# Fitting a nanobody to PET191

How does a binder cover a greasy patch ringed by charges? That was the problem posed by the N-terminal region of the cytochrome c oxidase assembly protein PET191 from Cyclophyllidea, where helical leucines lay among lysines, arginines and glutamates. All the structures and binding effects we will see came from prediction, with none measured at the bench.

The target sequence: MFDSKYRGICEDQKVELLLCLLKSDCCQKLRKIPRDCLKEENFPRECTIARHNFDRCRAEIVSTPCTLFP

The starting nanobody: QVKLEESGGGLVQAGGSLRLSCAASGRQPGILLRGWFRQTPGKERELVAAISWKSPRTHYADSVKGRFTISRDNAKSTVYLQMNSLKPEDTAVYYCAAVEEEGWGLYWGPGTQVTVSS

Numbering runs sequentially along each chain, without an antibody scheme.

## Gly30→Pro, Leu32→Phe, Leu33→Gly and Arg57→Glu

Against the target, this candidate was predicted to perform far worse than the starting design. It had no reliable pose, so we can only reason from the old contacts. The binder's CDR1 leucines had both touched target Leu18, and Arg57 in CDR2 had paired with target Glu16. Removing a leucine and setting acid against acid were plausible costs, but neither was tested alone.

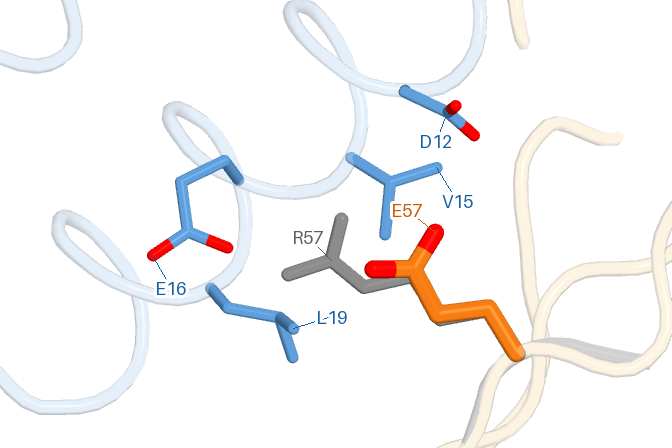
Arg57→Glu laid onto the earlier pose near target Asp12, Val15, Glu16 and Leu19, with the old side chain gray, the new orange and the target blue. In every panel, a dashed line is a polar contact in that particular model; only those that persist from model to model count as bonds in the text.

## Ser52→Thr, Trp104→Phe, Gly105→Leu and Leu106→Ile

Versus the current lead, still the starting design, this combination was predicted to bind about equally well. In CDR3, Phe104 kept most of tryptophan's contacts, Leu105 reached target Arg35, and Ile106 stayed against target Ile33 and Pro34. Thr52 in CDR2 settled against target Val15, while the binder's Arg57 lost its packing. Gains and losses may have cancelled.

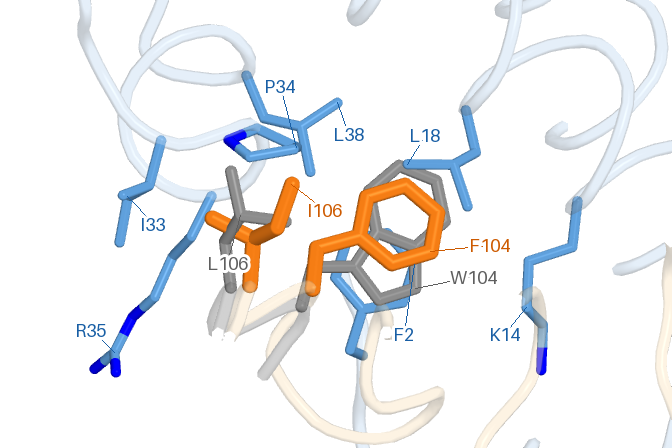
Trp104→Phe and Leu106→Ile near target Phe2, Leu18, Ile33 and Pro34.

## Gly30→Tyr

After this change, predicted affinity was about the same. The CDR1 glycine had no lasting contact, whereas tyrosine lay against target Arg7. Aromatic rings can suit arginine, but this one brought no evident benefit.

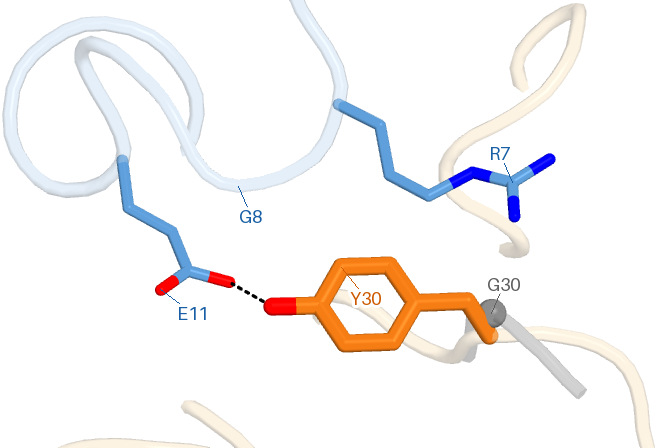
Gly30→Tyr near target Arg7, Gly8 and Glu11.

## Gly30→Glu

The glutamate variant was modelled to bind about as well as the current lead. It formed a salt bridge with target Arg7, so two different chemistries had reached that residue without gain. Perhaps water competed too well at this edge.

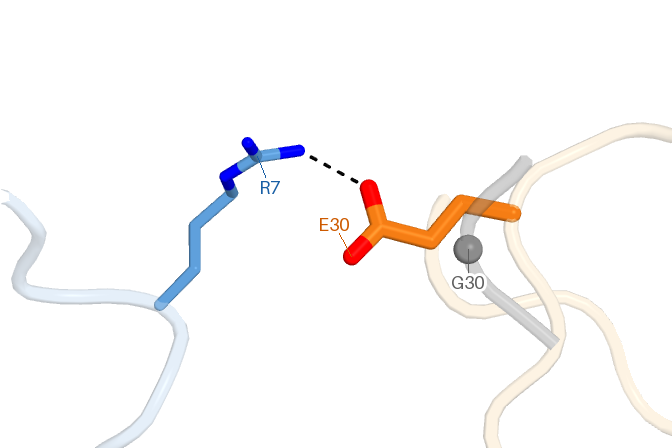
Gly30→Glu near target Arg7.

## Leu32→Met

This candidate's computed performance was on par with the current lead. Leucine had touched target Lys14, Val15 and Leu18, and methionine gave up only Val15. A flexible hydrophobic chain apparently served in this part of CDR1.

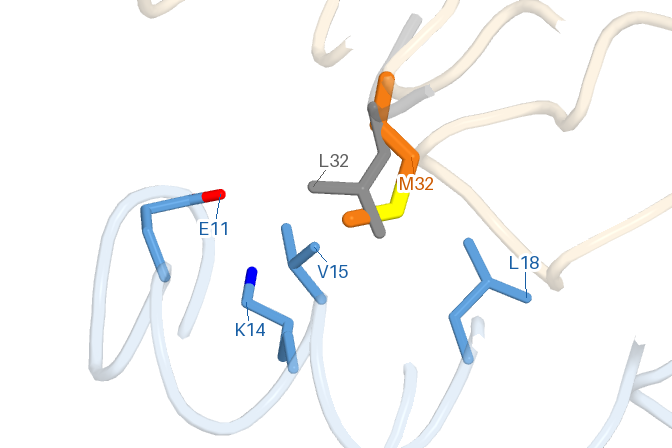
Leu32→Met near target Glu11, Lys14, Val15 and Leu18.

## Glu101→Ser, Glu102→Asp, Gly103→Asp and Leu106→Met

Versus the current lead, this candidate was predicted to bind better, and all four CDR3 changes were carried forward. Glu101 had paired with target Lys14 but sat close to target Glu11. Serine removed that likely repulsion and hydrogen-bonded to Lys14 through its backbone.

Asp102 lost glutamate's salt bridge to target Arg7, while Asp103 made one with target Arg35, which glycine had only grazed. Met106 kept target Ile33 and Pro34 and added Leu22. Better-placed charge and wider hydrophobic cover may both have helped, but no single change could take the credit.

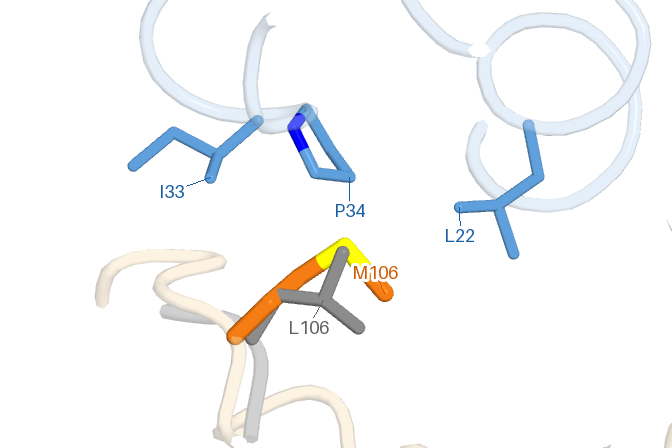
Leu106→Met near target Leu22, Ile33 and Pro34.

## Arg57→His

After this CDR2 change, expected affinity was essentially the same. Histidine stayed against target Val15 and Glu16, replaced the Glu16 salt bridge with a hydrogen bond, and lost the bond to target Asp12's backbone. A polar partner for Glu16 seemed sufficient, even without a full charge.

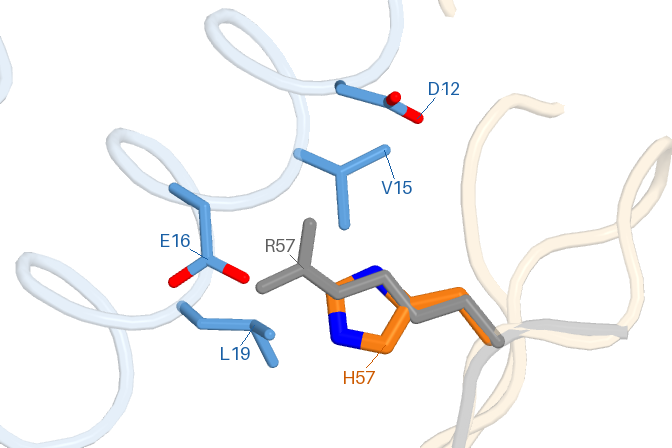
Arg57→His near target Asp12, Val15, Glu16 and Leu19.

## Trp104→Phe

This variant was predicted to bind the target better and became the current lead. Like tryptophan, phenylalanine nestled among target Lys14, Leu17, Leu18, Leu21, Pro34 and Leu38. It gave up packing against target Arg35, kept their backbone hydrogen bond, and reached target Phe2. Next door, the binder's Asp102 gained a backbone bond to Phe2, and Asp103 met target Met1.

The smaller ring may have let CDR3 settle against the target's N-terminus. We saw this change earlier without a net gain, but with different neighbours.

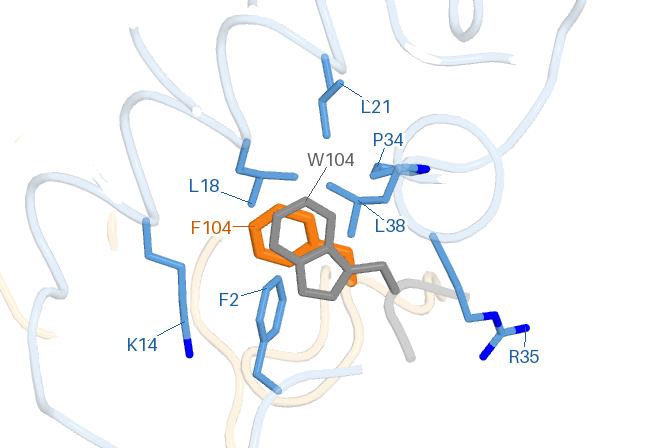
Trp104→Phe near target Phe2, Leu18, Leu21, Pro34 and Leu38.

## Val99→Lys

Against the target, this candidate was predicted to fare far worse than the current lead. Valine, at the base of CDR3, had rested against target Leu18, and with lysine no dependable pose emerged. Burying a charge beside that leucine was probably too costly.

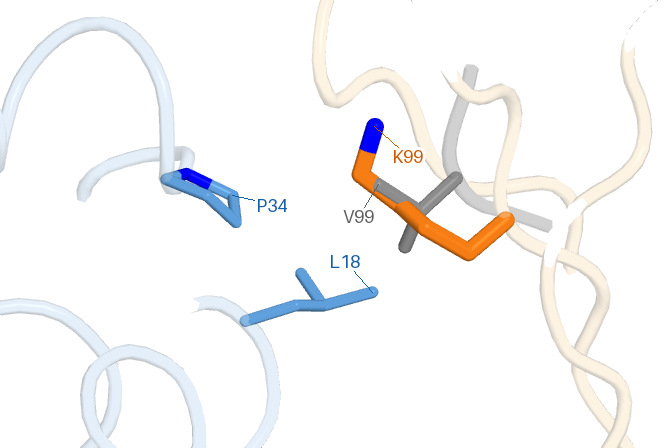
Val99→Lys near target Leu18 and Pro34.

## Leu32→Ile

Versus the current lead, the isoleucine variant was computed to bind about equally well. It kept target Lys14 and Val15 and traded Leu18 for Glu11. As with methionine, the exact hydrophobic shape seemed to matter little.

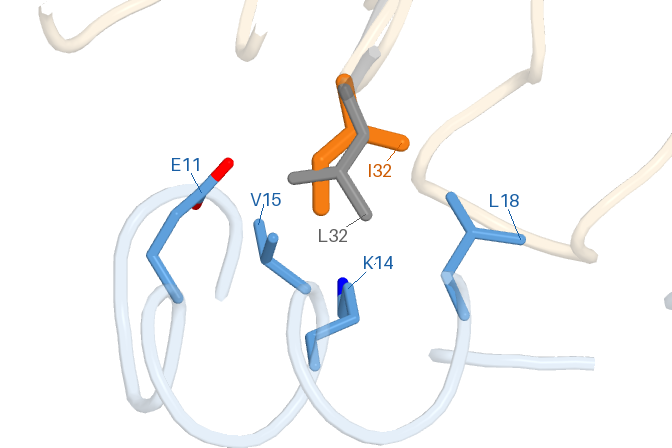
Leu32→Ile near target Glu11, Lys14, Val15 and Leu18.

## Leu32→Phe, Lys54→Arg, Arg57→Gly and Asp103→Gly

After these changes, predicted affinity was far lower. Phe32 kept leucine's contacts, and Arg54 in CDR2 gained a salt bridge to target Glu11. The glycines, however, gave up the bridges to target Glu16 and Arg35, and the binder's Asp102 lost its backbone bond to target Phe2. Those losses probably outweighed the gain, although the blame could not be divided.

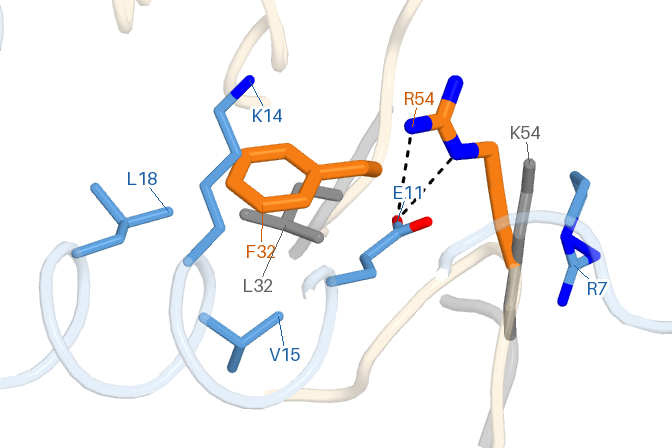
Leu32→Phe and Lys54→Arg near target Glu11, Lys14, Val15 and Leu18.

## Trp53→Arg

This variant was modelled to bind the target better and became the current lead. Yet neither side chain at this CDR2 position made steady contact, so direct interactions did not explain the result. The binder's neighbouring Ser52 and Lys54 came against target Val15 and Glu11, respectively, hinting at a shift of the loop.

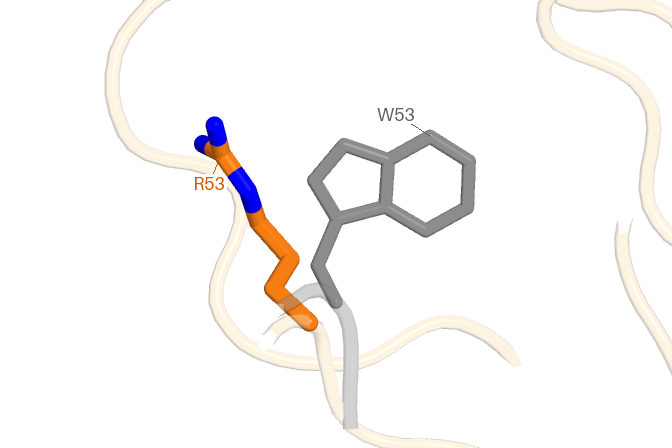
Trp53→Arg, with no target residue close enough to draw.

## Pro29→Phe

This candidate's predicted performance matched that of the current lead. Neither residue engaged the target from this spot in CDR1, so the ring apparently had nothing to cover.

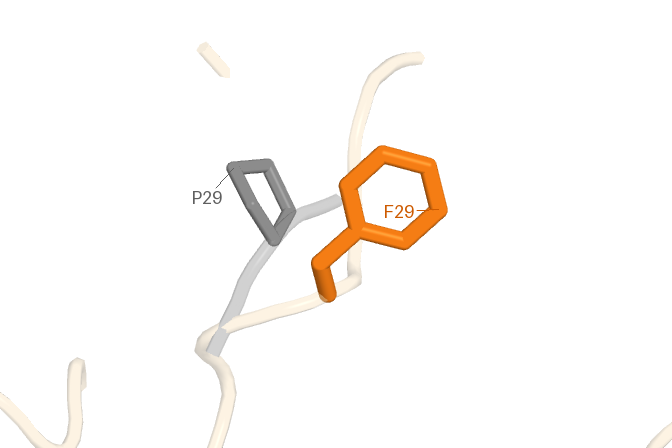
Pro29→Phe, with no target residue within drawing range.

## Leu32→Ile with Arg53 in place

Versus the current lead, isoleucine was again expected to bind about equally well. It retained target Glu11, Lys14 and Val15 and let go of Leu18, repeating the tolerance we saw before.

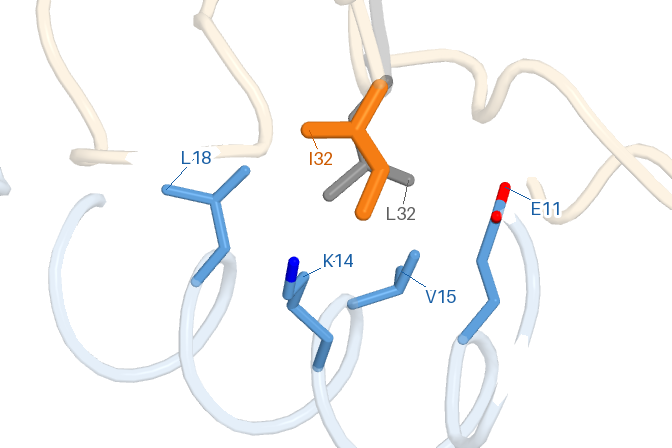
Leu32→Ile beside target Glu11, Lys14, Val15 and Leu18.

## Ser55→Gly, Arg57→Tyr, Ser101→Gly and Asp102→Gly

After these changes, computed affinity was far lower. Position 55 made no contact either way. Tyr57 lay against target Asp12, Val15 and Glu16, but without the salt bridge. Gly101 kept only the backbone bond to target Lys14, and Gly102 lost both the backbone bond to target Phe2 and a bridge to target Arg7 that Asp102 had by then formed.

The binder's Asp103 and Phe104 also lost touch with target Met1 and Phe2. Lost polar anchors and a looser CDR3 were plausible causes, though none was isolated.

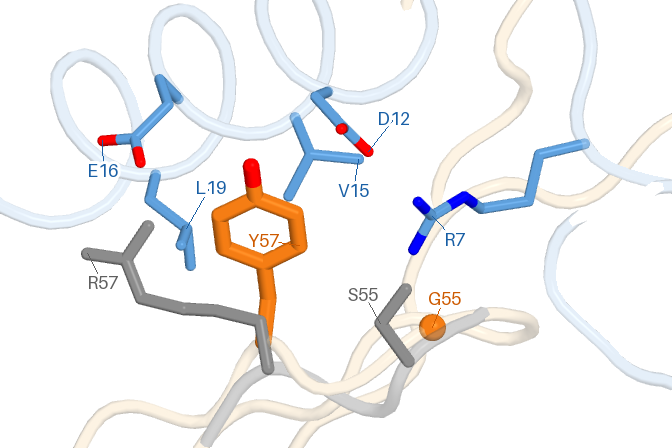
Arg57→Tyr and Ser55→Gly near target Asp12, Val15, Glu16 and Leu19.

## Phe104→Val

The valine variant was predicted to bind the target far worse than the current lead. It kept the backbone bond to target Arg35 but no longer reached target Lys14, Leu17, Leu21 or Leu38. Valine was presumably too small for a pocket that either aromatic ring could fill.

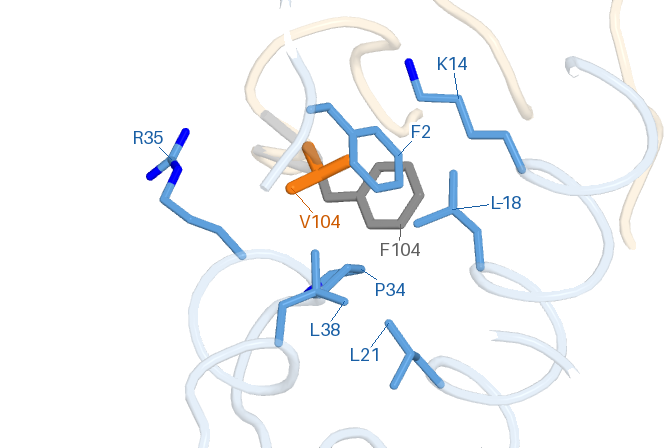
Phe104→Val near target Phe2, Leu18, Leu21, Pro34 and Leu38.

## What the predictions favored

The best design carried Trp53→Arg, Glu101→Ser, Glu102→Asp, Gly103→Asp, Trp104→Phe and Leu106→Met. It was predicted to bind far better than the starting nanobody, with a confidently modelled interface.

Its sequence: QVKLEESGGGLVQAGGSLRLSCAASGRQPGILLRGWFRQTPGKERELVAAISRKSPRTHYADSVKGRFTISRDNAKSTVYLQMNSLKPEDTAVYYCAAVESDDFGMYWGPGTQVTVSS

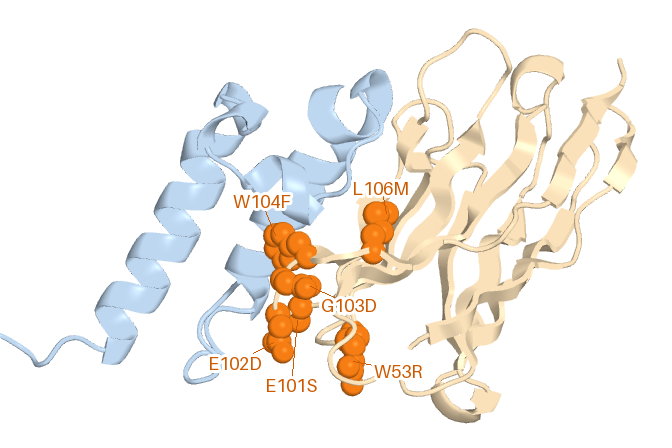
The final complex, with the target pale blue, the binder pale orange and the changed side chains as orange spheres.

So what did this target want? At the centre, the predictions favored an aromatic ring at binder position 104, with phenylalanine preferred in the revised CDR3. Around it, Val99 and Leu33 covered target Leu18, and Met106 and framework Phe37 covered target Leu22. Position 32 accepted leucine, isoleucine or methionine.

At the rim, the favored design offered Ser101 to target Lys14, and Asp102 and Asp103 to target Arg7 and Arg35, although these changes were only tested in groups. Position 57 suited arginine or histidine opposite target Glu16, and arginine at 53 helped, apparently indirectly.

Larger side chains at binder positions 29 and 30 earned nothing. The predictions argued against lysine at 99, a small side chain at 104, and combinations that replaced the polar anchors with glycine.